# Fitting a nanobody to fungal glutaredoxin-5

A site that mixes nonpolar and charged groups poses a double problem: a binder has to cover the greasy surface while compensating any charge that it strips of water. The site on fungal mitochondrial monothiol glutaredoxin-5 was of this kind, with aromatic, aliphatic, basic and acidic side chains spread over helices and loops.

Target sequence: MFARAGLRTLLAQRRSLSDEARKLIDDAVNKNTLVVFMKGSPEAPQCGFSRAVCQILEVQGVPREKIMSFNCLEDPELREGIKEYSDWPTIPQVYVKGEFVGGCDIMISMHQSGELEKLLVAEGLAEELPPLAEEK

Starting nanobody (VHH) sequence: EVQLVESGGGLVQPGGSLRLSCAASDYAANAPQMGWYRQAPGKGREFVAAIFMGYFLIYADSVKGRFTISRDNSKNTVYLQMNSLRAEDTAVYYCAATLDEDEYYYYWGQGTQVTVSS

Backbone model:
């Protein structure tokens, strides 16, 4: 009863091979506002592209505690599973409110254009500038 | 083959400047990431600066405002302009590149010594 019945449909292996990983990824990206699948952690990125994504988020003012991160170097099934989940071939990968935003190149582009700031502020991940030019 | 050759290291007084160069072979012409790391005596190799896709720059906090990374794509050369040098910047500086956005491989130069001493 244990076998996950994965053996019952070997021809559907593509589903069974990633079923557990797909469910975990789906739960993670839908239960957390900001998710980053990366090499290393925000405290200790282990590749340059992951470091760049983390520095972009830091410059944008995202508190570290709002970043739900997964270290793909510790979990080869996750590393390959996230690429299948997103249909994106590389790490890191950034998700906001369950939507795949992009990898490092897209994060750089959105950071440069100001689109990332708008997204992060709209989702409560970064502090708004005091709108308050106000007199108070 | 990917080859990275650093130059420009040397002895300099505190407050001085140096410019490091990293000549990259043609195989690295479109490297999505190139950068500089350094290793001080008794310490591990640490990140200094990187350039992504030829235009996006990141720096370690310890060098922001003092160091500038740049790339001349026509010469396939990456530079590190180091100003306001301090004793703590003494290290072997390594050029690094990856051709693979999944970063299975980093390529490293031989290193160039920078010594900041009065």

Residues were numbered sequentially along each chain, not by an antibody scheme. All structures were predicted, and every outcome came from comparing computed interfaces, not from measurement. Each mutant was made from, and judged against, the best design so far, called the reference.

## M to F at position 53

Computed binding went up with M to F at position 53, in CDR2. The methionine had rested against target D105, whereas the phenylalanine reached both D105 and I108. A broad, rigid ring probably covered this helical surface better than a flexible chain did. The mutant became the reference.

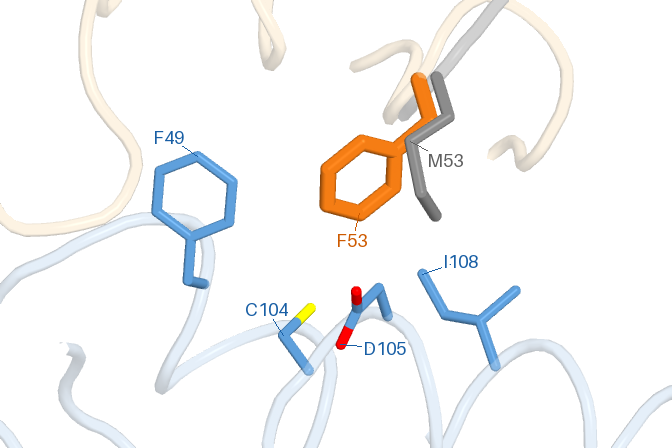
Binder M to F at position 53 with target F49, C104, D105 and I108, the old side chain in gray, the new one in orange and target residues in blue. Here and below, any dashes link polar atoms that lie close in one sampled model; the discussion ignores those that don't recur across predictions.

## Q to W at position 33 and Y to K at position 104

Combining Q to W at position 33 with Y to K at position 104 was predicted to be damaging, and neither was kept. In CDR1, Q33 had touched target G48 and F49, while W33 met only F49. In CDR3, Y104 had grazed target R79, while K104 found no stable partner. Binder T98 also lost contact with target F49. Either tryptophan's bulk or a positive charge near arginine could have been responsible.

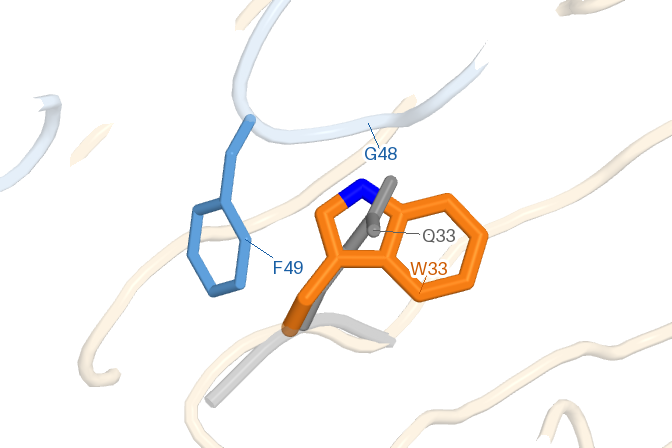
Binder Q to W at position 33, beside target G48 and F49.

## F to N at position 52

The mutant with F to N at position 52 scored below the reference and was set aside. This CDR2 ring had lain against target G48, F49 and A52, but asparagine only brushed those residues and I108. A small polar amide was probably a poor match for so nonpolar a patch, and new contacts from binder F53, F56 and I58 did not make up the difference.

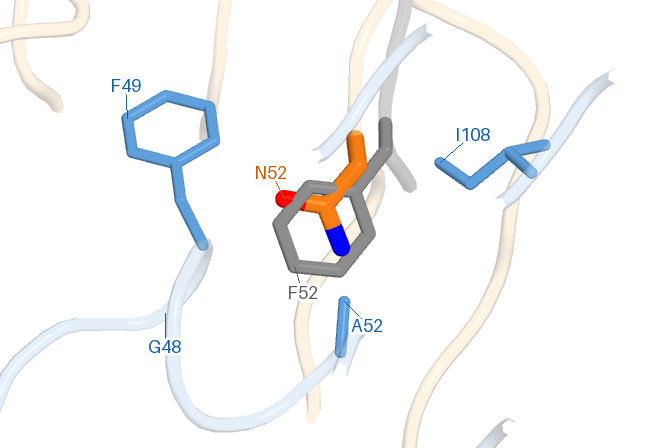
Binder F to N at position 52, with target G48, F49, A52 and I108.

## F to S at position 53

With F to S at position 53, computed binding went down sharply. Phenylalanine had covered target D105 and I108, whereas serine made no lasting contact. Binder Y55 also lost target I108, and binder D102 lost its salt bridges to target K39 and R79. The ring may therefore have helped seat the wider interface. F53 stayed.

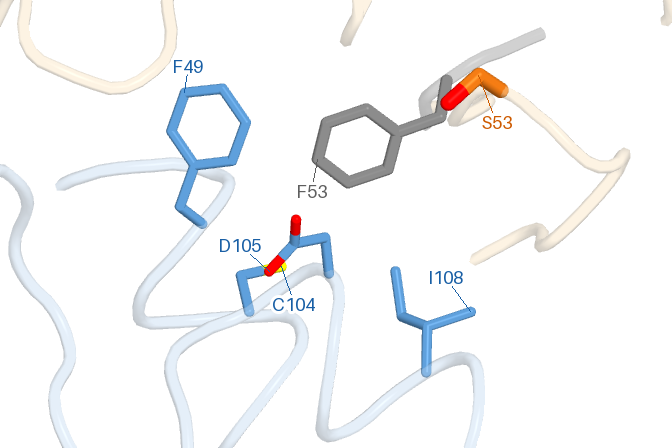
Binder F to S at position 53, near target F49, C104, D105 and I108.

## F to L at position 52

F to L at position 52 was predicted to be advantageous and was carried forward. Leucine held on to target G48 and F49 but gave up A52. Nearby, binder F53 gained target C104 and binder I58 gained target G48, although binder F56 lost target H111 and binder D102 lost its salt bridge to target K39. Taken with the asparagine result, this suggested that the position needed a nonpolar side chain, and that a smaller one let its neighbors settle closer.

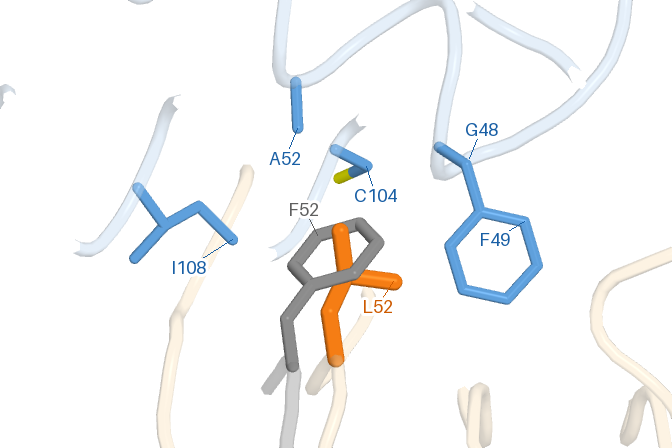
Binder F to L at position 52, with target G48, F49, A52, C104 and I108.

## E to S at position 103

E to S at position 103, in CDR3, left computed binding about level, so the reference stood. Both residues hydrogen-bonded to target K39 through their own backbone, which plausibly made the side chain dispensable. Elsewhere, binder D61 came near the like charge of target E58.

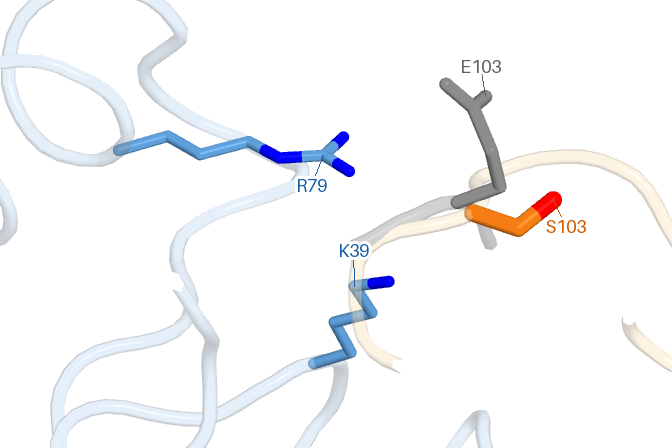
Binder E to S at position 103, alongside target K39 and R79.

## F to G at position 53 and Y to L at position 55

The mutant carrying F to G at position 53 and Y to L at position 55 scored far below the reference and was dropped. Binder F53 had contacted target F49, C104, D105 and I108, and binder Y55 had also leaned on target I108. The mutant could not be placed reliably on the target, so its contacts were unknown. Loss of the ring at 53 would fit the serine result, but the two mutations were not separated.

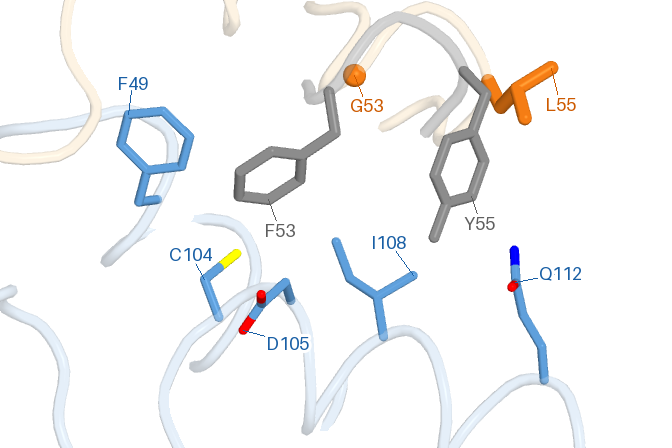
Binder F to G at position 53 and Y to L at position 55, with target F49, C104, D105, I108 and Q112.

## Y to Q at position 106

Y to Q at position 106 was predicted to be tolerated, without displacing the reference. The CDR3 tyrosine had hydrogen-bonded to the backbone of target G48, while glutamine had no consistent partner. Binder D102 regained its salt bridge to target K39, so the lost bond may have been either minor or offset.

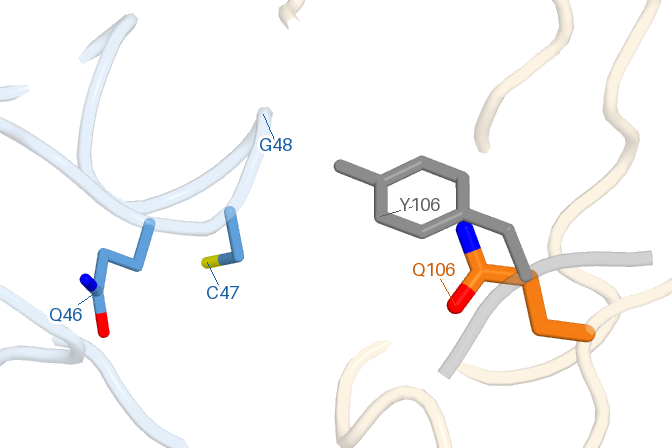
Binder Y to Q at position 106, near target Q46, C47 and G48.

## F to Y at position 56 and Y to D at position 104

Together, F to Y at position 56 and Y to D at position 104 sent computed binding up, and both entered the reference. In CDR2, Y56 kept the phenylalanine's contacts with target I56 and I108 but not A52. In CDR3, Y104 had rested on target R79, whereas D104 formed salt bridges with target K39 and R79.

Like charges shifted too: binder E101 no longer sat near target D105, while binder D61 approached target E58. The new salt bridges offered a plausible explanation for the gain, but neither mutation was tested alone.

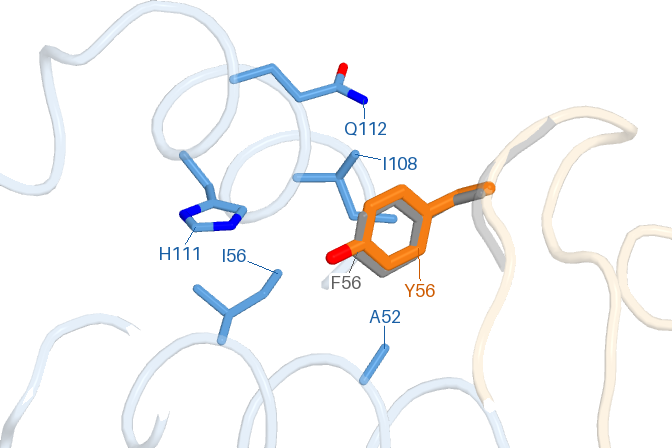
Binder F to Y at position 56, with target A52, I56, I108, H111 and Q112.

## Y to N at position 56

Computed binding went down after Y to N at position 56, so tyrosine was retained. Its ring had spanned target I56 and I108, while asparagine reached only I108. The amide was probably too short and too polar to bridge two isoleucines.

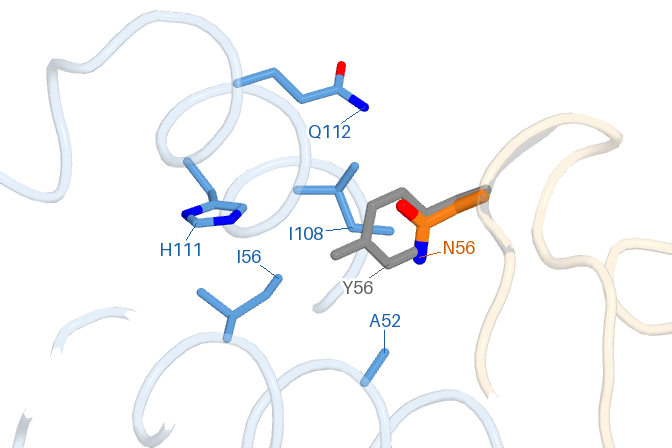
Binder Y to N at position 56, with target A52, I56, I108, H111 and Q112.

## E to I at position 101

The mutant with E to I at position 101 scored about level with the reference and was not adopted. Both CDR3 side chains lay against target F49 and T90. Glutamate had apparently contributed through its carbon atoms more than its charge, a role that isoleucine could also fill.

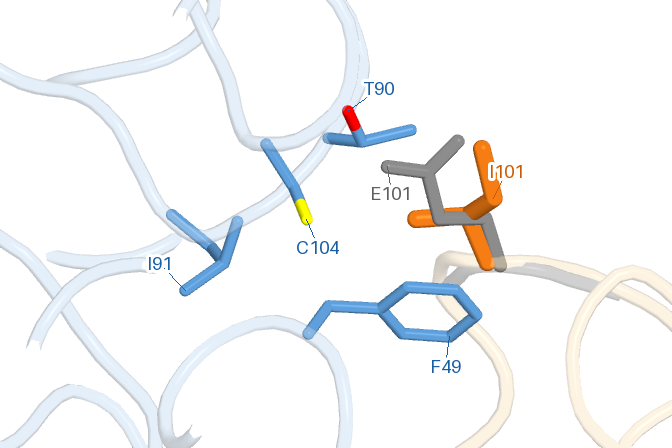
Binder E to I at position 101, beside target F49, T90, I91 and C104.

## D to E at position 102

D to E at position 102 made little difference to computed binding, and aspartate stayed. Both CDR3 acids formed salt bridges with target R79 and K83, touched T90, and used their backbone to hydrogen-bond to K39 and R79. The longer glutamate added packing against target K83 and I91 and a hydrogen bond to the I91 backbone. The contacts did not explain why these additions brought no gain.

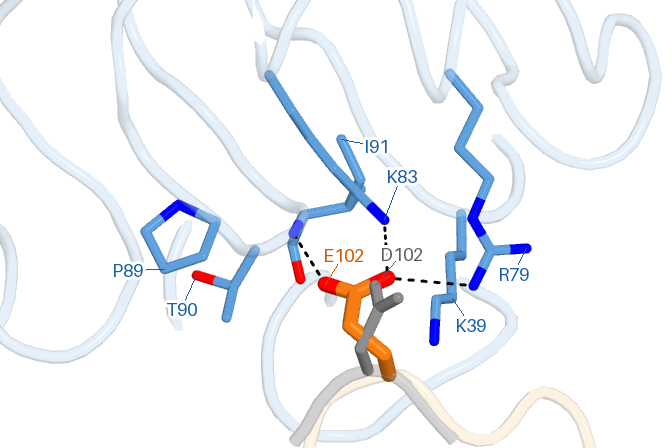
Binder D to E at position 102, with target K39, R79, K83, P89, T90 and I91.

## F to Y at position 53

F to Y at position 53 was predicted to be tolerated, with no gain to carry forward. Either ring covered target F49, C104, D105 and I108. The shared aromatic surface seemed to be what counted, with the hydroxyl changing little.

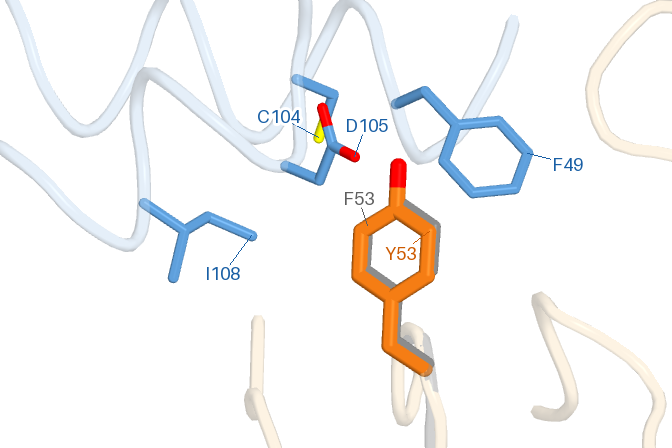
Binder F to Y at position 53, near target F49, C104, D105 and I108.

## E to D at position 103

Computed binding held steady with E to D at position 103, and the reference was unchanged. Glutamate's backbone hydrogen bond to target K39 gave way to a glancing contact. Together with the serine mutant, this suggested that neither the side chain nor that bond contributed much.

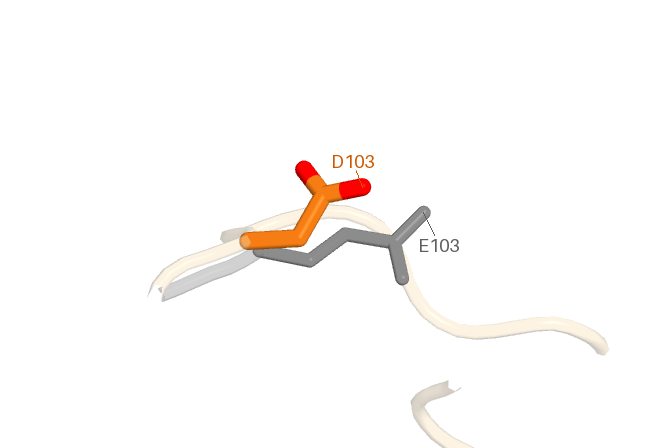
Binder E to D at position 103, with no target residue close enough to be drawn.

## P to K at position 32 and I to L at position 58

Pairing P to K at position 32 with I to L at position 58 gave a mutant that scored on a par with the reference, and neither was kept. In CDR1, lysine touched target F49 as proline had. In CDR2, leucine retained target G48, R51 and A52 and added Q55. However, binder Q33 lost its hydrogen bond to the target G48 backbone, and binder Y56 lost target I56. Gains and losses may have cancelled.

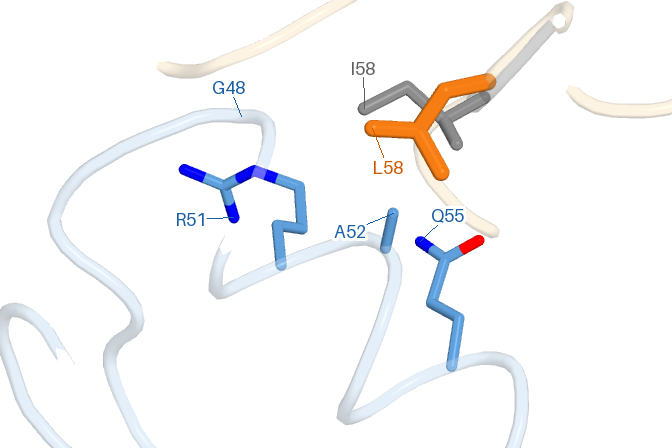
Binder I to L at position 58, with target G48, R51, A52 and Q55.

## The final design

The best design carried four mutations: F to L at position 52, M to F at position 53, F to Y at position 56 and Y to D at position 104. It scored far above the starting nanobody, and its interface was predicted with confidence.

Final sequence: EVQLVESGGGLVQPGGSLRLSCAASDYAANAPQMGWYRQAPGKGREFVAAILFGYYLIYADSVKGRFTISRDNSKNTVYLQMNSLRAEDTAVYYCAATLDEDEDYYYWGQGTQVTVSS

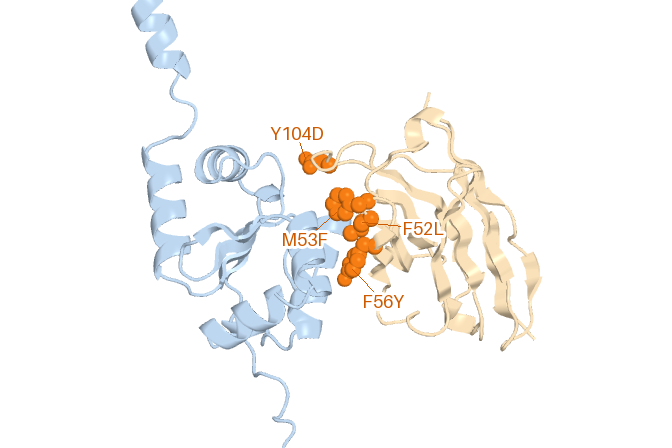
The whole final complex, with the target in pale blue, the binder in pale orange and the side chains that differ from the start as orange spheres.

## What this target wanted from a binder

The predictions favored a largely nonpolar CDR2 against the target's helices. Binder position 53 did best with an aromatic ring, F or Y, over target F49, C104, D105 and I108. At binder position 52, facing target G48 and F49, leucine was preferred to phenylalanine. At binder position 56, a ring bridged target I56 and I108.

They also favored acidic CDR3 residues opposite the target's basic cluster: D or E at binder position 102 for target R79 and K83, and probably D at binder position 104 for target K39 and R79, although that mutation was only tested in a pair. Binder positions 101, 103 and 106 accepted the replacements tried, as did 32 and 58 together.

The changes to avoid, by these predictions, were small or polar replacements for the CDR2 packing residues: asparagine at 52 or 56, and especially serine at 53 or glycine at 53 with leucine at 55. Tryptophan at 33 combined with lysine at 104 was also disfavored.